The target is adenosylmethionine decarboxylase from Chloroflexota, an enzyme of polyamine biosynthesis. The site is a surface of beta strands, rich in aromatic residues and histidines, bordered by loops. The binder is a 69-residue minibinder with an N-terminal loop and two helices.

Target sequence: MARREVASKNCFQIVTKRKGVGPMHLIIDGYVRDPKKIQDKEFIYRFLDTYPSQIKMTKVSSPQVSQHVRASQSNHPGISGFVLLAESHISIHIFPERSYVNIDIFSCGDFDPEEAMKTIEREFGLIGARSYAINRPHADVE

Starting binder: NGDGGFSPEERREFRRAKIRHLREMIRVISDLLESPNHELPEPVRKVLRSQKAFLAAMLAAAEAADAED

Predicted starting complex, target first:
């Protein structure tokens, strides 16, 4: 049973595995400084379309981004998007009334979760973000 | 202003958005795996099957939580 390590409050937590690394799941929940950026589905599409090459991963399909209407009190539709990659997937869910974004990266291939978090933090302008990386040991299911 | 937490309606909307998304991801993977056009290399197909299984488990958990709410 892996133990979680708290490096600092509301920051970045890493649960690392040594050798025989299985799939990695990076989970990011954050607050964006400029909420207009995350209301722009074109920005979300372009991020999903271009970021995989930065981590040397190949898309197996085009990104899909959709909007959904919220309650009548909100004029800002929610946005969800994903892209499937040869070794992973990336998904994004946006809750615009709270300027809140959730990003998941699940990968069977190696990537540096700390570098990924720093890149995403910069691209989205995250403040007060919480993130953690989890190794999943199910790769030895036989 | 009241509590800073999400309302029950907001939590339900977020959960349903995730459920819809998980179903769509599973559908796209299934179409790729079941296509008569077998252009994908076997290592990629194996990873896609693993991703599908993982997403199916996430979907089942989210659907169970939605039914209880």
């Amino acid at each position: 049973m892996a133990r979680r390590e708290v490096a600092s409050k509301n920051c970045f937590q890493i649960v690392t595995k040594r050798k025989g690394v299985g799939p990695m799941h990076l989970i990011i929940d954050g607050y964006v400084r400029d909420p207009k950026k995350i209301q722009d589905k074109e920005f979300i599409y372009r991020f999903l379309d271009t970021y995989p090459s930065q981590i040397k991963m190949t898309k197996v399909s085009s990104p899909q981004v959709s909007q959904h209407v919220r309650a009548s009190q909100s004029n800002h539709p929610g946005i969800s998007g994903f892209v499937l990659l040869a070794e992973s997937h990336i998904s994004i869910h946006i809750f615009p009334e709270r300027s809140y974004v959730n990003i998941d990266i699940f990968s069977c291939g190696d990537f540096d979760p700390e570098e990924a978090m720093k890149t995403i933090e910069r691209e989205f302008g995250l403040i007060g973000a919480r993130s953690y990386a989890i190794n999943r040991p199910h790769a030895d299911v036989e | 202003n009241g509590d800073g937490g999400f309302s029950p309606e907001e939590r339900r909307e977020f959960r349903r958005a995730k459920i819809r998304h998980l179903r769509e991801m599973i559908r796209v993977i299934s179409d790729l795996l079941e296509s008569p056009n077998h252009e994908l290399p076997e290592p990629v197909r194996k990873v896609l099957r693993s991703q599908k299984a993982f997403l199916a488990a996430m979907l089942a958990a989210a659907e169970a939580a939605d039914a209880e709410d």

At the start, the binder's first helix runs across target Phe95, His93, Phe82 and Leu84, while its second lies against target His89 and Phe106. Each mutant is made from the current lead and compared with it. All structures and outcomes here are computed predictions rather than experimental measurements.

## Mutant 1: F6W/E9A

Problem: What happens when Phe6 in the binder's loop becomes tryptophan and Glu9 in its first helix becomes alanine?

Solution: F6W/E9A increases predicted affinity and becomes the current lead. Phe6 touched only target Arg98, whereas the larger Trp6 also reaches target Phe95 and Tyr100. Position 9 makes no steady contact before or after, and binder Glu10 loses a like-charge encounter with target Glu97. The added aromatic packing is a plausible cause, though the two changes are not separated.

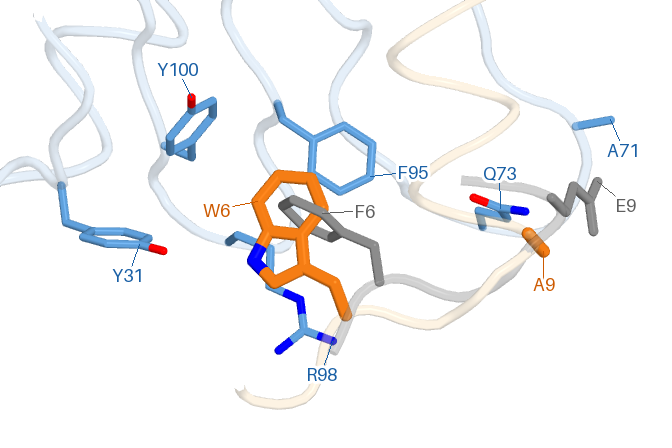
F6W/E9A, with old side chains in gray, new ones in orange, and target residues including Phe95, Arg98 and Tyr100 in blue. Here and below, any dashes link polar atoms that lie close in one sampled model; the text counts only contacts that most of the models share.

## Mutant 2: V28L

Problem: How does leucine compare with the binder's Val28, in the first helix?

Solution: V28L is a poorer predicted binder, so valine stays. Both side chains rest on target Phe82 and Leu84, and the extra carbon finds no new partner. The contacts alone do not explain the decline.

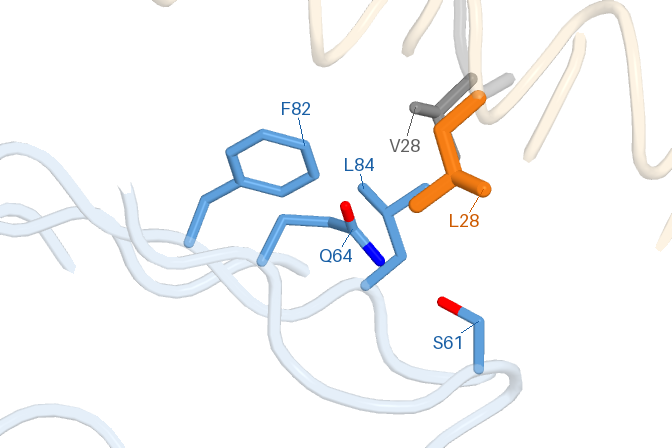
V28L beside target Phe82 and Leu84.

## Mutant 3: W6Y/Q51L

Problem: What if the binder takes tyrosine at loop position 6 and leucine at position 51 in the second helix?

Solution: W6Y/Q51L is strongly disfavored by the calculation, and no reliable binding pose emerges. In the current lead, Gln51 hydrogen-bonds to the backbone of target Ser88 and His89 and to the His89 side chain, which leucine cannot do. Tyrosine also offers less ring surface than Trp6. Either loss could matter.

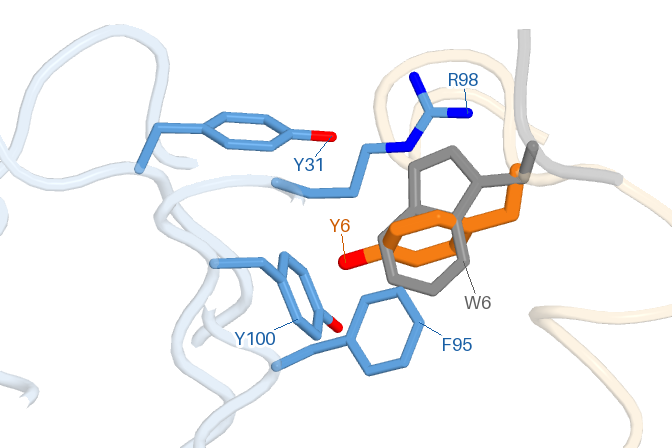
W6Y laid onto the earlier design's pose, near target Phe95, Arg98 and Tyr100.

## Mutant 4: E13Y/V28Y

Problem: How do tyrosines fare at positions 13 and 28 of the binder's first helix?

Solution: Predicted affinity is lower with E13Y/V28Y. Tyr13 lies against target Arg70 and Phe95 but gives up glutamate's salt bridge to that arginine. Tyr28 adds target Gln64 to valine's partners. The extra packing apparently does not repay the lost charge pair or the cost of fitting bulkier rings.

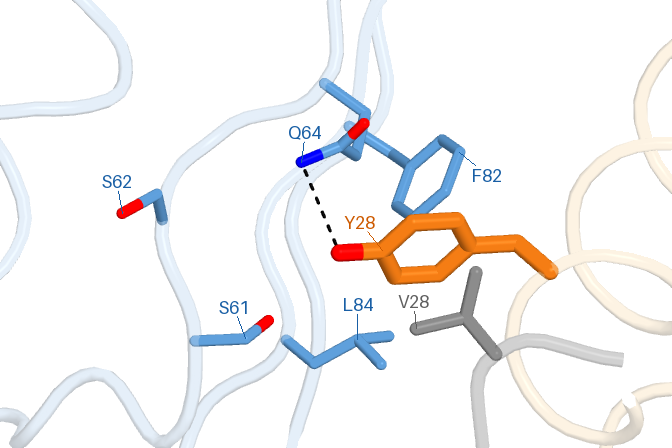
V28Y with target Gln64, Phe82 and Leu84.

## Mutant 5: F14Q/V44W

Problem: What follows from glutamine at binder position 14, in the first helix, and tryptophan at 44, in the second?

Solution: F14Q/V44W sharply decreases predicted affinity, leaving the binder's placement uncertain. Phe14 had nestled among target His93, Phe95 and Tyr100, rings that probably suit an aromatic partner better than a polar amide. Val44 had rested on target Ala86, where tryptophan may be too large.

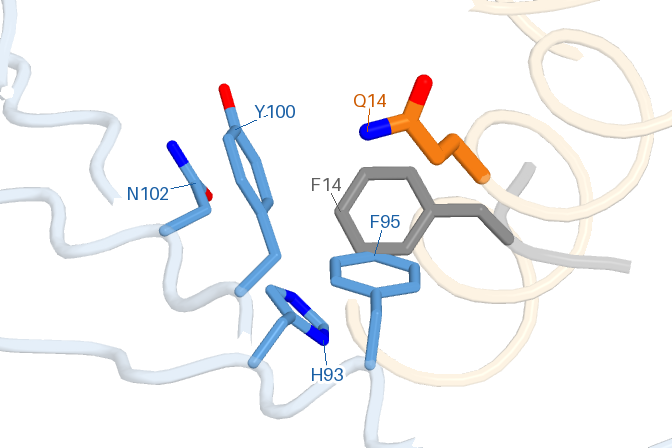
F14Q among target His93, Phe95, Tyr100 and Asn102.

## Mutant 6: E10D/M25F

Problem: In the binder's first helix, what comes of shortening Glu10 to aspartate and turning Met25 into phenylalanine?

Solution: E10D/M25F is a much poorer predicted binder, with no trustworthy pose to inspect. In the current lead, Glu10 forms a salt bridge with target Arg98, and Met25 fits against target Phe82 and His89. Aspartate may fall short of the arginine, and a rigid ring may not fit where flexible methionine does.

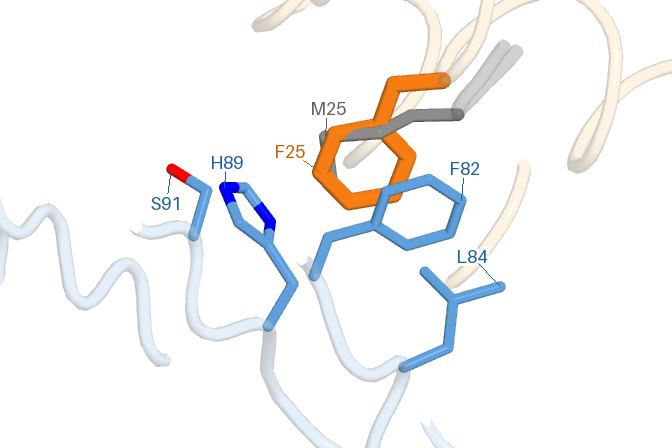
M25F near target Phe82, Leu84 and His89.

## Mutant 7: E10V/M25L

Problem: How do the same binder positions respond to valine at 10 and leucine at 25?

Solution: The calculation heavily disfavors E10V/M25L and cannot place it with confidence. Valine has no charge to offer target Arg98. Leucine is hydrophobic like methionine, but shorter and branched, so it may sit differently against target Phe82 and His89. The blame cannot be divided between them.

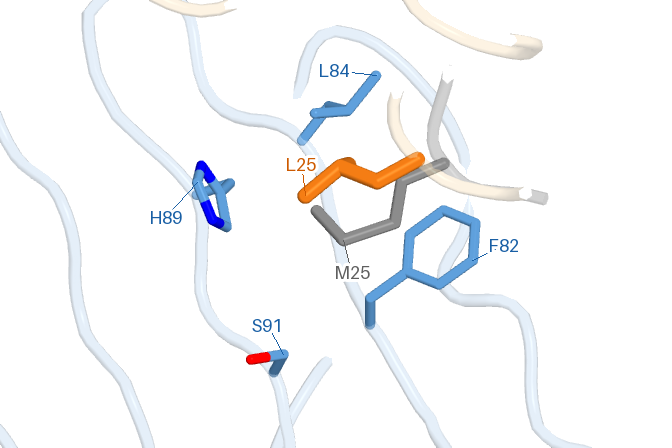
M25L with target Phe82, His89 and Ser91.

## Mutant 8: G2L

Problem: What does leucine do in place of Gly2, near the binder's N-terminus?

Solution: G2L is favored by the calculation and joins the current lead. Glycine had no steady contact, while Leu2 leans on target Tyr100. Its neighbors engage too: binder Asn1 gains a backbone hydrogen bond to target Asp29, and binder Asp3 bonds to target Tyr31. A hydrophobic anchor seems to settle this end of the loop.

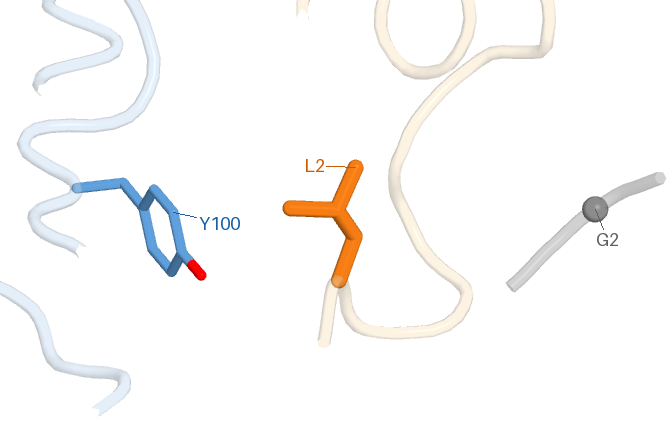
G2L beside target Tyr100, with the old binder laid onto the new pose.

## Mutant 9: M25A/S50K

Problem: What if binder Met25 shrinks to alanine while Ser50, in the second helix, becomes lysine?

Solution: Predicted affinity decreases steeply with M25A/S50K. Ala25 still touches target Phe82 but no longer reaches His89. Lys50 rests on target His138, which serine only grazed. Elsewhere, hydrogen bonds to the target backbone appear, while binder His21 loses its bond to target Ser91 and binder Glu10 leaves target Phe95. A gap left by methionine is one likely cost.

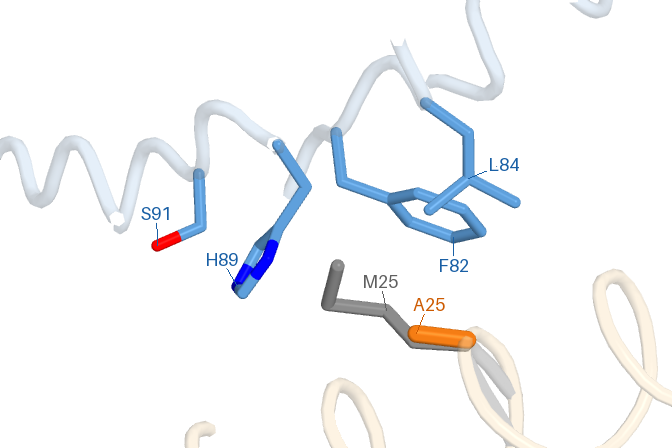
M25A facing target Phe82, Leu84 and His89.

## Mutant 10: F14R/L55Y

Problem: How does the binder fare with arginine for Phe14 and tyrosine for Leu55, in the second helix?

Solution: F14R/L55Y has far lower predicted affinity and no dependable pose. Arginine would bring a charge to where Phe14 meets target His93, Tyr100 and Asn102. Tyrosine might crowd target His89, the partner of binder Leu55.

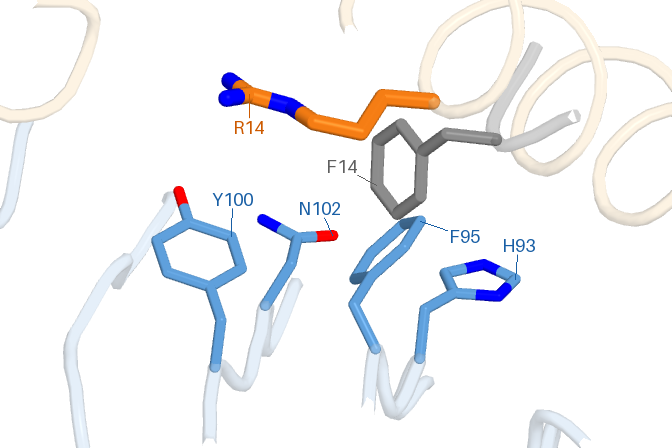
F14R near target His93, Phe95 and Tyr100.

## Mutant 11: W6N/Q51V

Problem: What is the effect of asparagine at binder position 6 together with valine at 51?

Solution: W6N/Q51V is a far poorer predicted binder, and its position on the target is unresolved. Asparagine lacks tryptophan's broad face for target Phe95, Arg98 and Tyr100. Valine cannot reproduce glutamine's hydrogen bonds to target Ser88 and His89. Both ends of the interface probably suffer.

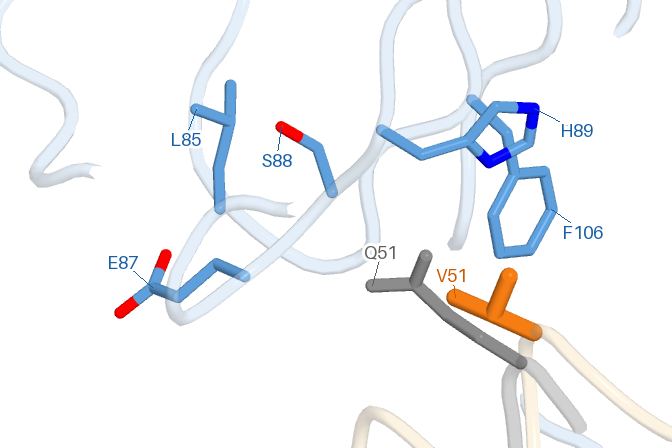
Q51V beside target Ser88, His89 and Phe106.

## Mutant 12: E10D/I29V

Problem: What happens when Glu10 and Ile29, in the binder's first helix, each lose one carbon?

Solution: E10D/I29V greatly decreases predicted affinity. Asp10 pairs with target Arg70 instead of Arg98 and no longer touches target Phe95. Val29 keeps isoleucine's contact with target Leu84, while binder His21 loses its hydrogen bond to target Ser91. The switch of partners suggests that reach matters as well as charge at position 10, although the smaller Val29 may contribute.

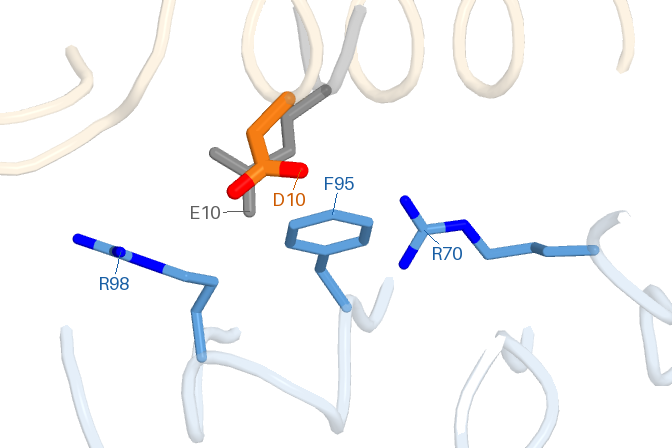
E10D with target Arg70, Phe95 and Arg98.

## Mutant 13: E10S/V28S

Problem: How do serines perform in place of binder Glu10 and Val28?

Solution: E10S/V28S is strongly disfavored by the calculation. Ser10 only brushes target Phe95 and makes no salt bridge. Ser28 hydrogen-bonds to target Gln64 and keeps Phe82 but lets go of Leu84. Binder Asn1 and His21 also lose hydrogen bonds. The new polar contact appears to be poor compensation.

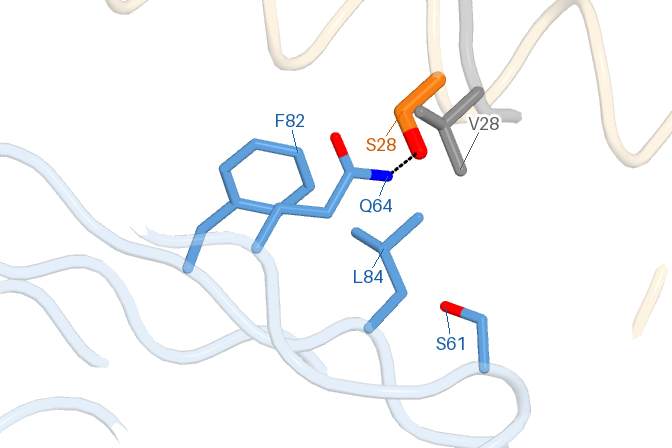
V28S near target Gln64, Phe82 and Leu84.

## Mutant 14: W6M/K18T

Problem: What if binder Trp6 becomes methionine and Lys18, in the first helix, becomes threonine?

Solution: Predicted affinity is much lower for W6M/K18T, which yields no convincing pose. Methionine is hydrophobic but lacks tryptophan's flat ring. Lys18 had stretched along target His93 to hydrogen-bond with target Asn102, and threonine is both shorter and less suited to a helix. Either change could be responsible.

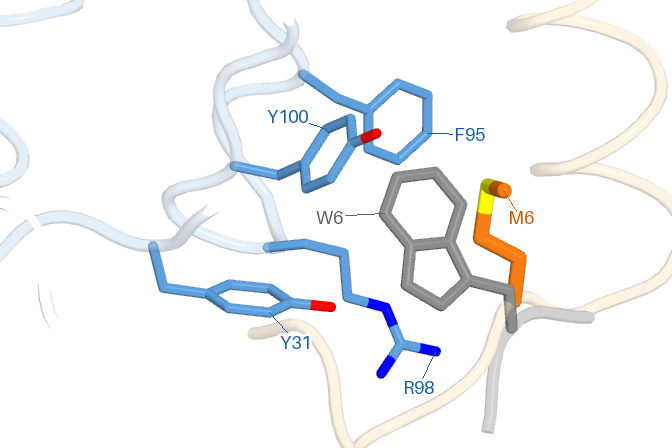
W6M laid onto the earlier design's pose, with target Phe95, Arg98 and Tyr100.

## Mutant 15: E13D/H21V

Problem: What comes of aspartate for Glu13 and valine for His21 in the binder's first helix?

Solution: E13D/H21V is a better predicted binder, and both changes are kept. Glu13 engaged only target Arg70. Asp13 also touches target Ala71 and Phe95, and hydrogen-bonds to the backbone of Ala71 and Ser72 and to the Ser72 side chain. Val21 stays on target Phe82 and His93 without histidine's bond to Ser91.

Other contacts shift: binder Met25 reaches target Leu84 and binder Leu32 meets target Val60, while binder Lys18 loses its bond to target Asn102. The smaller side chains may let the helix seat more snugly, but neither is tested alone.

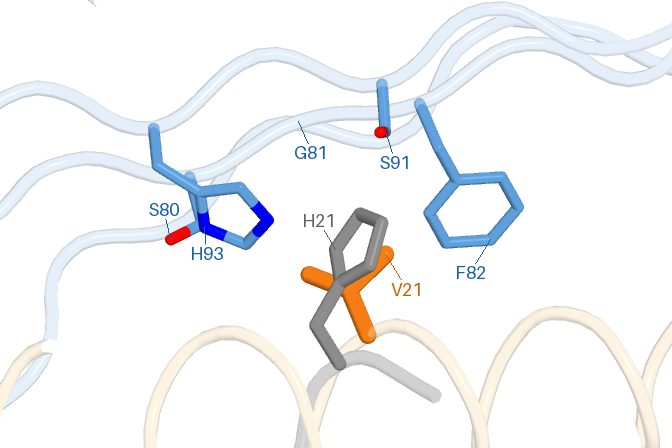
H21V among target Phe82, Ser91 and His93.

## Mutant 16: S50I/E68A

Problem: In the binder's second helix, what do isoleucine at 50 and alanine at 68 do?

Solution: Predicted affinity is higher with S50I/E68A, which becomes the current lead. Ser50 lay against target Val141, whereas Ile50 meets target Cys108, a suitable partner for a nonpolar side chain. Binder Gln51 regains target Phe106 and its bond to the His89 backbone, and binder Phe54 reaches target His25, though binder Val28 leaves target Phe82. Position 68 has no steady contact, which points toward Ile50 without proving it.

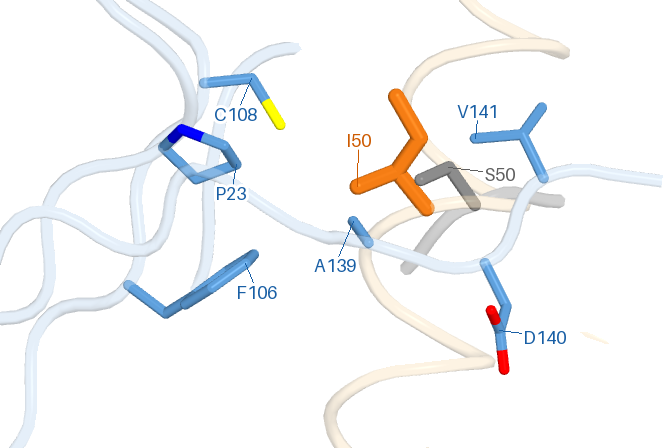
S50I with target Phe106, Cys108 and Val141.

## Mutant 17: I29F/V47S

Problem: What if binder Ile29 grows to phenylalanine while Val47, in the second helix, becomes serine?

Solution: I29F/V47S leaves predicted affinity about the same and is not kept. Phe29 rests on target Leu84 as isoleucine did. Ser47 keeps target Cys108 and trades packing on Glu87 for a hydrogen bond to the Ala86 backbone, while binder Phe54 loses target His89. Gains and losses may cancel.

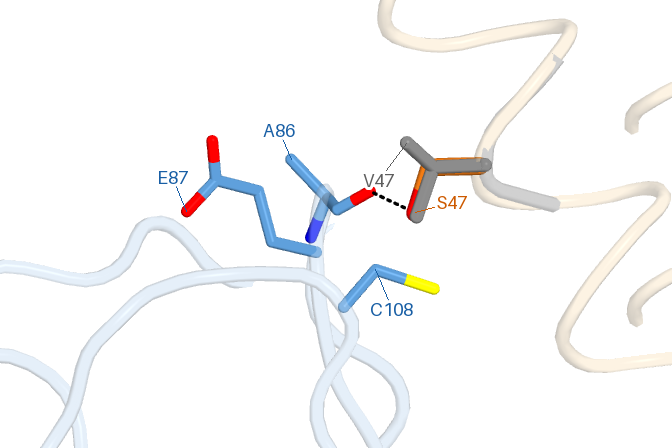
V47S beside target Ala86, Glu87 and Cys108.

## Mutant 18: N1Q/D3A

Problem: How does the binder's loop respond to glutamine at position 1 and alanine at 3?

Solution: N1Q/D3A is neither favored nor disfavored by the calculation, so the current lead stands. Gln1 lies against target Asp29 without the earlier backbone hydrogen bond, and Ala3 merely grazes target Tyr31. The lost bonds may be worth little, as is common where water competes for them.

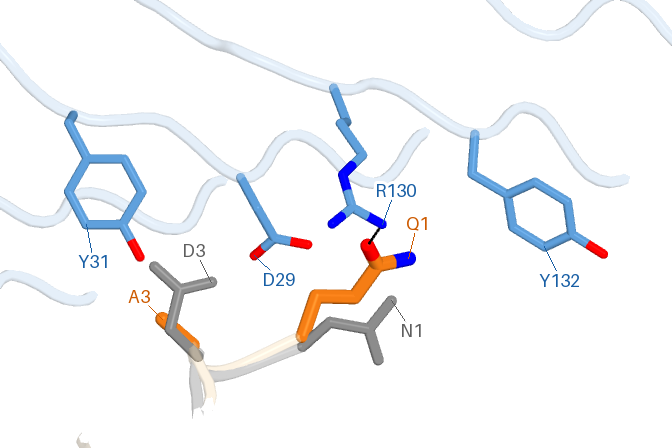
N1Q/D3A near target Asp29 and Tyr31.

## Mutant 19: F14Y/E24A

Problem: What happens with tyrosine for Phe14 and alanine for Glu24 in the binder's first helix?

Solution: Predicted affinity is essentially unchanged by F14Y/E24A, and it is not carried forward. Tyr14 keeps target Phe95, Tyr100 and Asn102, loses His93, and adds a hydrogen bond to Tyr100. Ala24 still touches target Phe82, which binder Val28 now rejoins. Unlike glutamine or arginine, tyrosine preserves the ring at position 14, which may be why it is tolerated.

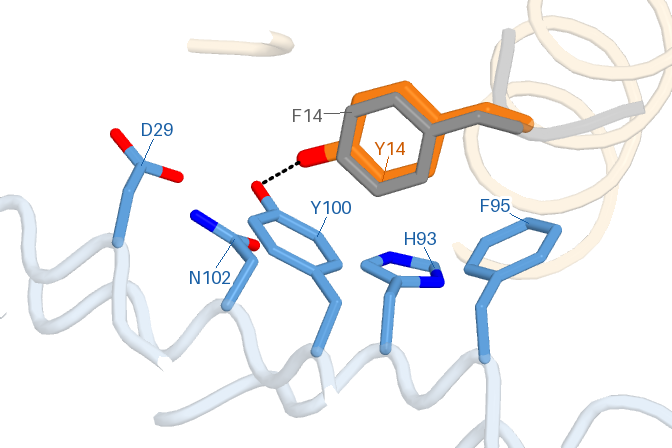
F14Y among target His93, Phe95, Tyr100 and Asn102.

## What this target wants

The best design is mutant 16, which carries G2L/F6W/E9A/E13D/H21V/S50I/E68A. It is a far better predicted binder than the start, and its interface is modelled with confidence.

Final binder: NLDGGWSPAERRDFRRAKIRVLREMIRVISDLLESPNHELPEPVRKVLRIQKAFLAAMLAAAEAADAAD

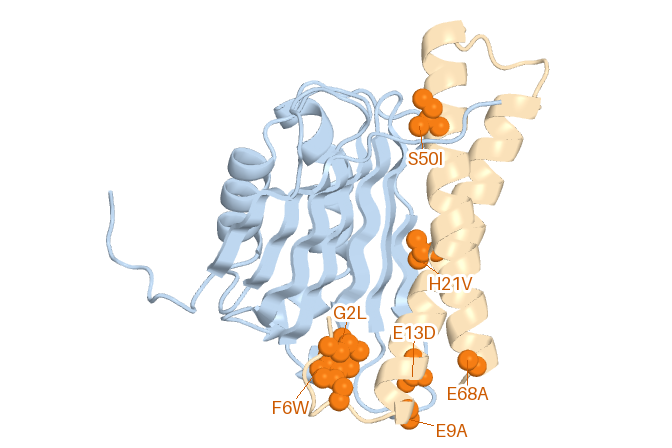
The final complex, with the target in pale blue, the binder in pale orange, and side chains that differ from the start as orange spheres.

The predictions favor broad hydrophobic cover around target Phe95 and Tyr100: leucine at binder position 2, tryptophan at 6, and phenylalanine or tyrosine at 14. Beside that patch they favor acids of particular lengths, with binder Glu10 reaching target Arg98 and binder Asp13 engaging the target loop from Arg70 to Ser72.

Across target Phe82, Leu84 and His89, the preferred binder side chains are nonpolar and modest in bulk: valine at 21 and 28, and flexible methionine at 25. On the second helix, the calculation favors isoleucine at 50 against target Cys108, and glutamine at 51 to hydrogen-bond with the target backbone. Binder positions 1, 3, 24 and 47 look more forgiving.

The predictions argue against enlarging binder Val28, removing the ring at 14, or replacing Trp6, Glu10, Met25 or Gln51. Only G2L and V28L are tested singly, so the other preferences are inferred from paired changes.